The starting design, a 119-residue nanobody, sat against adenosylmethionine-8-amino-7-oxononanoate aminotransferase from Planctomycetota, touching it with all three CDR loops and part of the framework. All structures were computed, and each effect below reflects a model's assessment of the interface rather than a measurement.

Target: MAAKITGSVVDISPSGDLITDLTAERLVGIGHSEETKIVVDDEFETFGIYGPEHQQPEMTLIAILEDGQPLRLHLVSDSASMMLGVKKGAPVQVH

Starting nanobody: QVQLVESGGGLVQPGGSLRLSCAASGSISSIRTMGWYRQAPGEQRESVASMSSSGREIYADSVKGRFTISRDNAKNTVALQMNSLKPEDTAVYYCHAFVRDDRDTIFYWGQGTQVTVSS

Backbone model:
């Protein structure tokens, strides 16, 4: 199925999180359920959107949305950019 | 399931070189990124280098210009050429892979190979 919305990685945080251009406003109308699929760099899939107070295991790729911040991709306890090999410009699809 | 087996570690003098190799087996068609991280006693792990399935390379600043990652997709191996080694490079080096699974990206790692840089 085609993505409901497409964005990109626009920055890498000091800890290696993948900062996207997918703001909360752009994600309005997308269900934030455990079935929401996010595909990074056409290679890495994760399901669901979490808050910053998640309880996910180490080395799990998750999507995080905080108030006032765009969606970011986080690898728990490590650098998503370094460990996955993902750089600025990588596509991000939400289904 | 994916299994990763590292080889090539050892003792080397400062300024020397080593080449690490890692062979993947099992459900290898789902492997995406392969790479290397290292951990010295009492320290947090440090991501060293990784290569995506499309060939994009990323290196830690501490190893840029000295280490080179390469990947042979036909043999499902990844290698790390380590030149100009320093005592600070002493650590257990682990091969890792991120593998596409049904609903997730799964992290696998090997048993590690010791690299010691010492006079």

Numbering is sequential along each chain, not by an antibody scheme. Binder T33, F98 and F107 lay against a hydrophobic patch that included target F44, M59, L75, M83 and L84. Around it, binder arginines paired with acidic target residues such as E35, D41, E45 and D78. This design was the first reference, the running best on which edits were made and against which they were compared.

In round 1, T33L gave stronger predicted binding and became the reference. This CDR1 position still packed on target F44 and L84 but lost a hydrogen bond to the L84 backbone. Leucine probably suited these nonpolar neighbors better, although the pose also shifted, bringing binder S52 and S54 into hydrogen bonds with target E43.

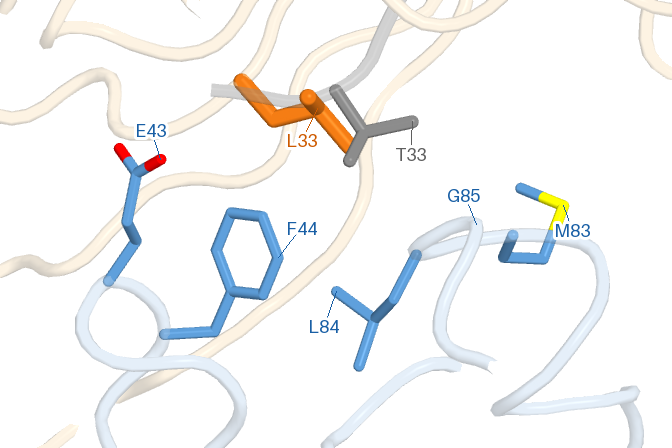
T33L near target E43, F44, M83, L84 and G85, with the old side chain gray, the new one orange and target residues blue. Only one of the repeated predictions is pictured each time, with dashes for its possible hydrogen bonds; the description keeps to bonds found in a majority of the models.

Round 2 combined S54P/H96L/R100S, left predicted binding about the same, and was not kept. In CDR2, P54 packed on target E43 instead of hydrogen bonding to it. In CDR3, L96 only grazed target M83, as histidine had. S100 exchanged a salt bridge with target E45 for a hydrogen bond to its backbone and removed a positive charge near target K37, so gains and losses may have cancelled.

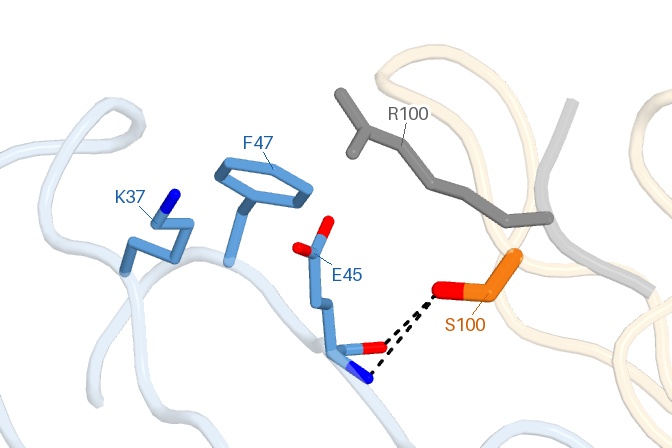
R100S with target K37, E45 and F47.

S54D, in round 3, was strongly disfavored by the calculation. A hydroxyl that had bonded to target E43 gave way to a carboxylate beside it, and binder S52 lost its own bond to E43. Because the variant with proline here had been tolerated, charge repulsion was a likelier cause than the missing serine bond.

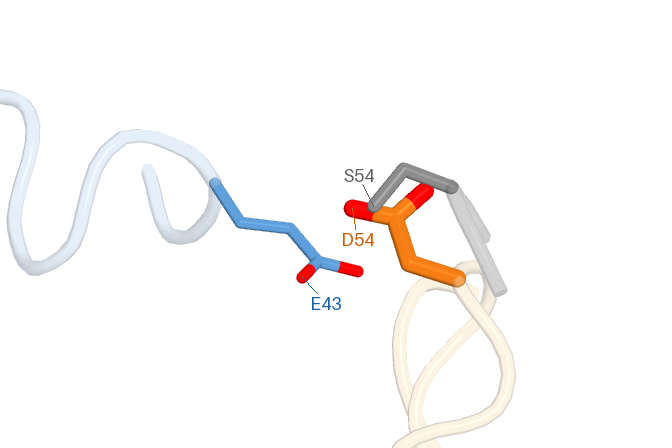
S54D with target E43.

In round 4, S54D/I58V came out far behind in the prediction. D54 again placed negative charge next to target E43, while CDR2 position 58 remained at the fringe, brushing target G85. The aspartate was probably responsible, having caused a large drop on its own.

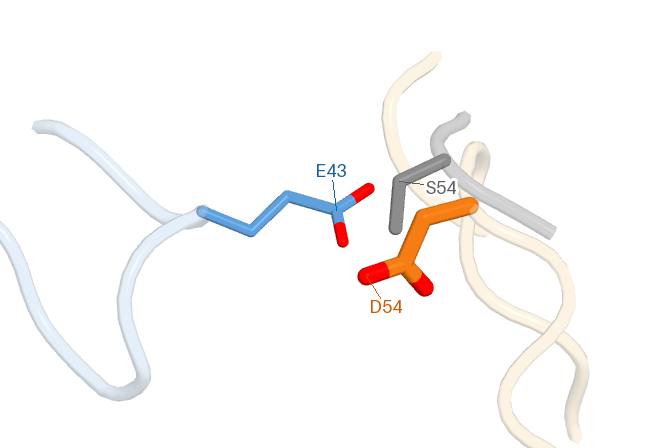
S54D with target E43.

The round 5 edit, D102T, was expected to reduce affinity. This CDR3 aspartate had made only a glancing contact with target F47, and threonine made no steady one. Neighboring binder R103 lost its salt bridge with target E35, suggesting that D102 helped hold the loop in position.

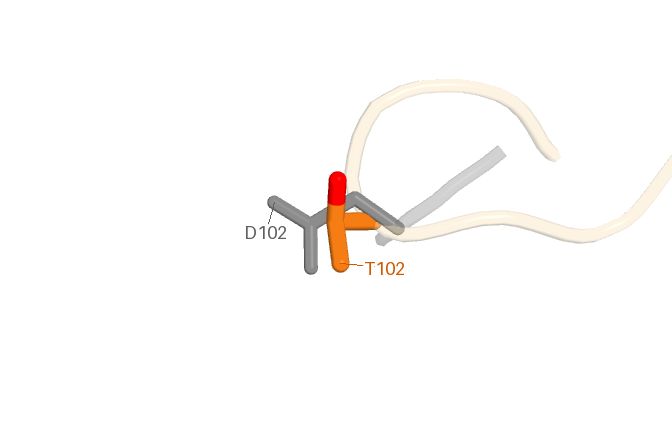
D102T, with no target residue near enough to be drawn.

With L33I/F98Y in round 6, predicted binding was much weaker. Both original side chains had packed on target F44 and L84, with binder F98 also reaching target L61. The variant could not be placed reliably, so its contacts were unknown. A branch near the backbone at 33 or a hydroxyl at 98 may have fitted this nonpolar patch poorly.

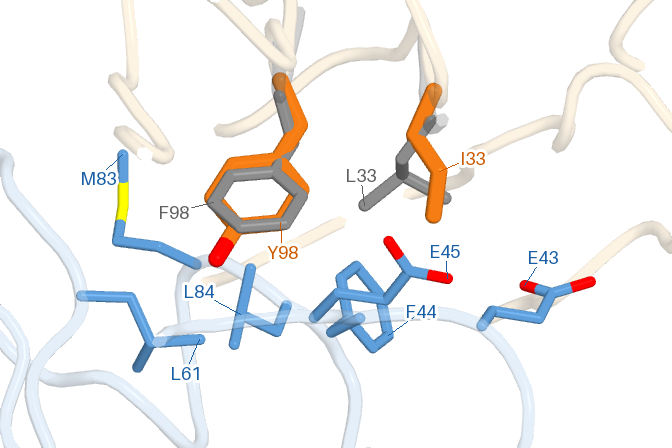
L33I/F98Y with target E43, F44, E45, L61, M83 and L84.

Round 7 introduced S52H, which was predicted to bind more weakly. Histidine rested on target E43 and F44 without the serine's hydrogen bond to E43, and binder R32 lost its salt bridge with target E45. A small hydroxyl seemed to suit this CDR2 site better than a ring.

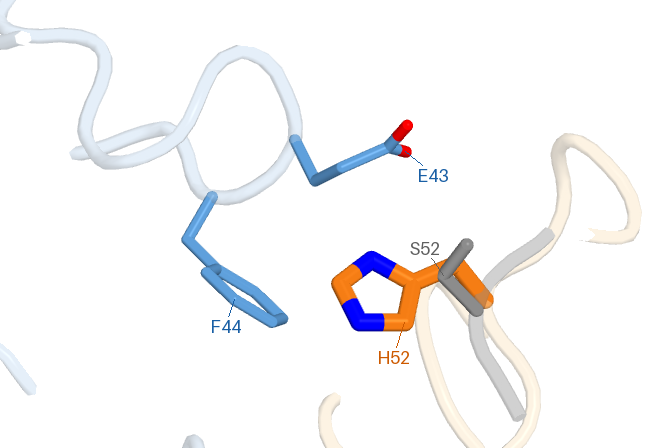
S52H with target E43 and F44.

L33F/T105Q/F107I, in round 8, fell far behind in the prediction. In the reference, binder L33 lay on target F44 and L84, while CDR3 residues T105 and F107 paired backbone to backbone with target L61 and M59, as neighboring strands do. F107 also covered target L75, M83 and L84. No dependable pose emerged for the variant, and no single edit could be blamed.

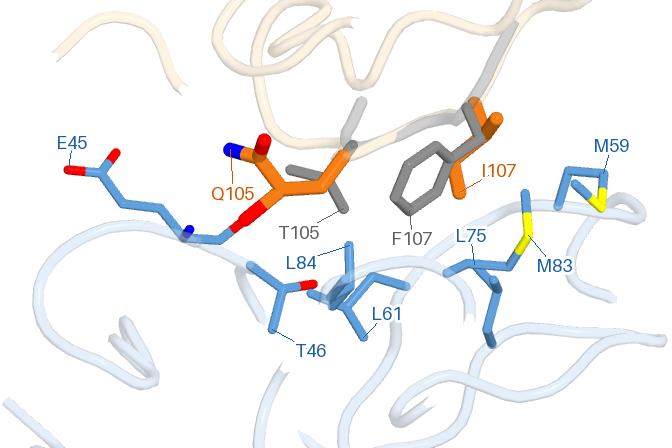
T105Q/F107I with target E45, T46, M59, L61, L75, M83 and L84.

In round 9, F98L/T105A was favored by the calculation and became the reference. Binder L98 stayed on target F44 but no longer reached L61 or L84. Binder A105 gave up threonine's contacts with target T46, kept the backbone pairing with target L61 and packed on that residue. Smaller side chains may have let CDR3 settle more comfortably, though neither edit was tested alone.

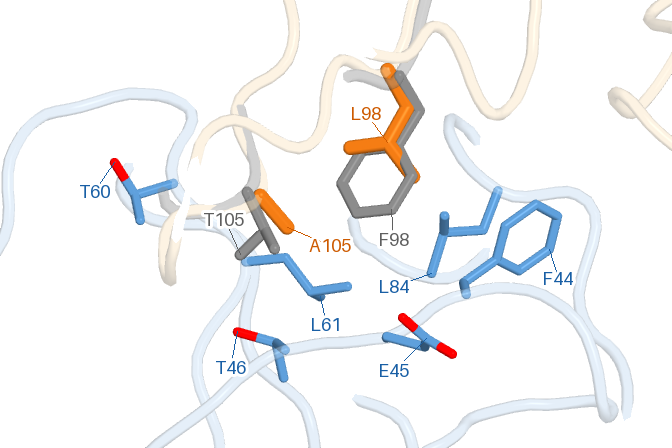
F98L/T105A with target F44, E45, T46, T60, L61 and L84.

Round 10 brought A105F/I106Q, expected to reduce affinity sharply. Binder F105 retained the backbone bond to target L61 and spread across target E45, T46 and F47. Binder Q106, replacing a marginal contact, packed on target M59 and bonded to the backbone of target E58. These added contacts did not explain the drop, though crowding at 105 was one possibility.

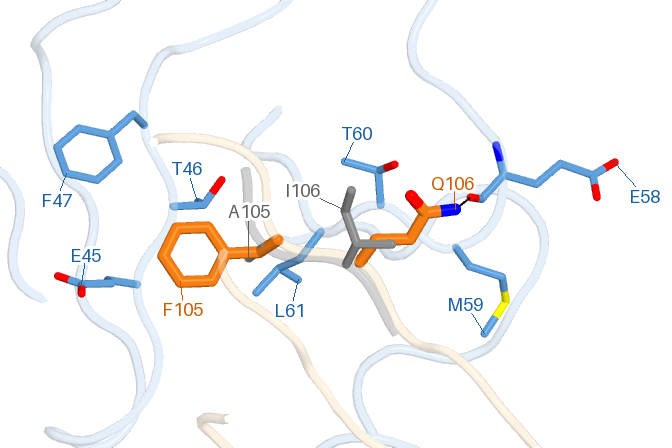
A105F/I106Q with target E45, T46, F47, E58, M59, T60 and L61.

R32Y/S52T/F107L, in round 11, was predicted to bind more tightly and was carried forward as the reference. In CDR1, Y32 packed on target F44 and E45, whereas arginine had only skimmed E43 and F44. Binder T52 preserved the hydrogen bond to target E43. Binder L107 kept the backbone pairing and its packing on target M59, L75 and M83, while contact with target L84 passed to binder L98. Better nonpolar fit was a plausible reason, but the credit could not be divided.

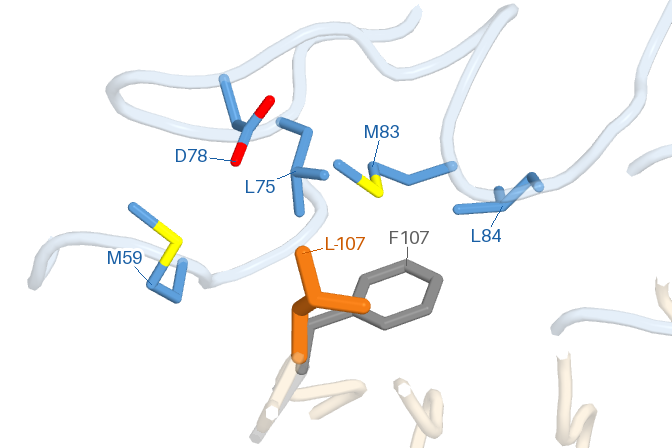
F107L with target M59, L75, D78, M83 and L84.

In round 12, the calculation disfavored I58Y/I106F. Binder Y58 lay on target K87 instead of G85, and binder F106 packed on target P57 and T60, where isoleucine had scarcely reached M59 and T60. The contacts gave no clear reason why these peripheral rings fared worse.

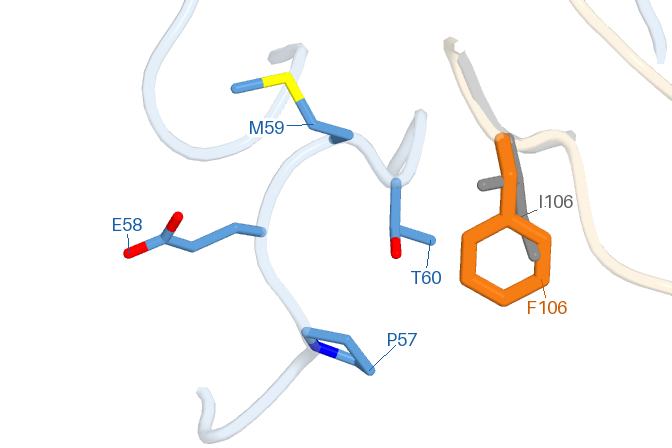
I106F with target P57, E58, M59 and T60.

R56K, in round 13, made little difference to predicted affinity and was not adopted. Lysine kept the CDR2 salt bridge with target D41 but lost the arginine's contacts with target E43 and its bond to the D41 backbone. A positive charge near D41 appeared to be enough.

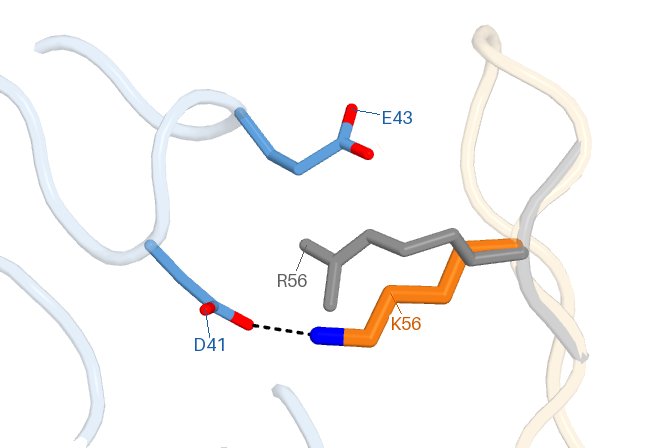
R56K with target D41 and E43.

For I106V/L107Y in round 14, predicted binding was weaker. Binder V106 remained marginal to target M59 and T60. Binder Y107 kept the leucine's contacts and added a hydrogen bond to the backbone of target M83. That bond may not have repaid the cost of a larger, more polar group in a hydrophobic site, although the valine could also have contributed.

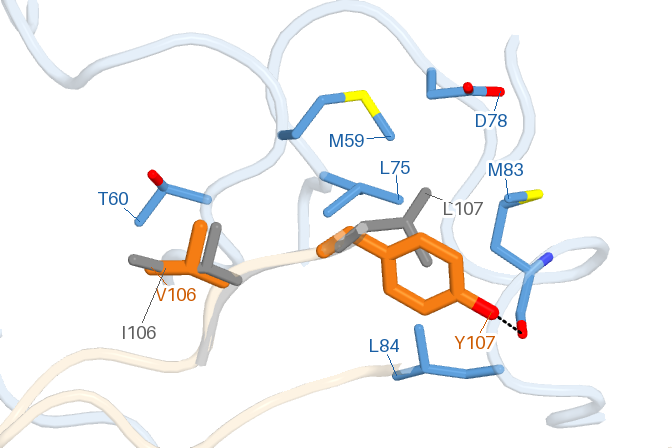
I106V/L107Y with target M59, T60, L75, D78, M83 and L84.

Round 15 paired L33Y/A105R, which was predicted to bind far more weakly. The edits enlarged the side chains facing target F44 and L84 (binder 33) and target L61 (binder 105). The resulting pose was too uncertain to interpret, but excess bulk and polarity at either site may have prevented a fit.

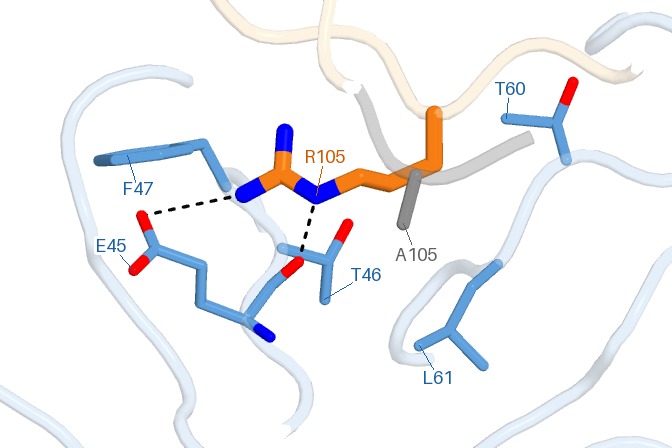
A105R with target E45, T46, F47, T60 and L61.

In round 16, I58V came out about level in the prediction, and the reference stood. Isoleucine had packed on target G85, while valine only brushed G85 and K87. This tolerance supported S54D as the cause of the drop in round 4.

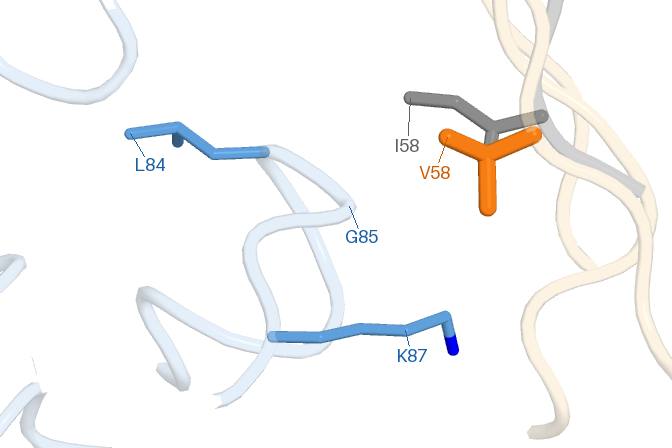
I58V with target L84, G85 and K87.

The best design was the round 11 reference, carrying R32Y/T33L/S52T/F98L/T105A/F107L. It had a confidently modelled interface and came out far ahead of the start in the prediction.

Final nanobody: QVQLVESGGGLVQPGGSLRLSCAASGSISSIYLMGWYRQAPGEQRESVASMTSSGREIYADSVKGRFTISRDNAKNTVALQMNSLKPEDTAVYYCHALVRDDRDAILYWGQGTQVTVSS

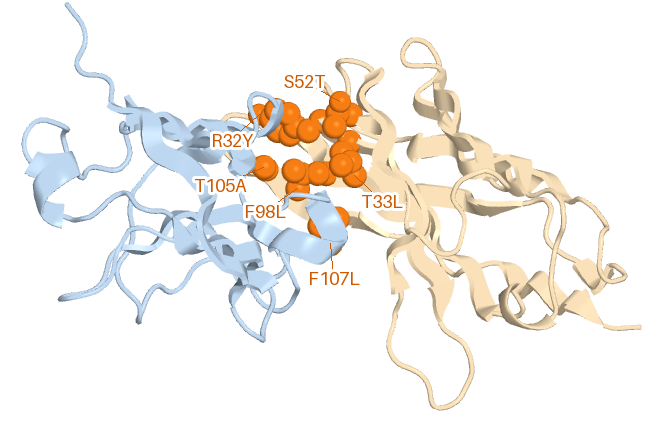
The whole final complex, with the target pale blue, the binder pale orange and side chains differing from the start shown as orange spheres.

For this target, the predictions favored moderately sized nonpolar side chains at the center: leucines at binder 33 and 98 against target F44 and L84, and at 107 against target M59, L75 and M83. Tyrosine at binder 32 lay alongside on target F44 and E45, and alanine at 105 accompanied the CDR3 backbone pairing with target L61 and M59. Most of these preferences came from combined edits.

At the acidic rim, the predictions favored a small hydroxyl at binder 52 beside target E43 and accepted arginine or lysine at 56 facing target D41. Binder R45 and R103 held salt bridges to target D78 and E35, the latter apparently supported by binder D102. The clearest things to avoid were negative charge at binder 54 and histidine at 52. Combinations with isoleucine or an aromatic ring at 33, or a large side chain at 105, were also strongly disfavored.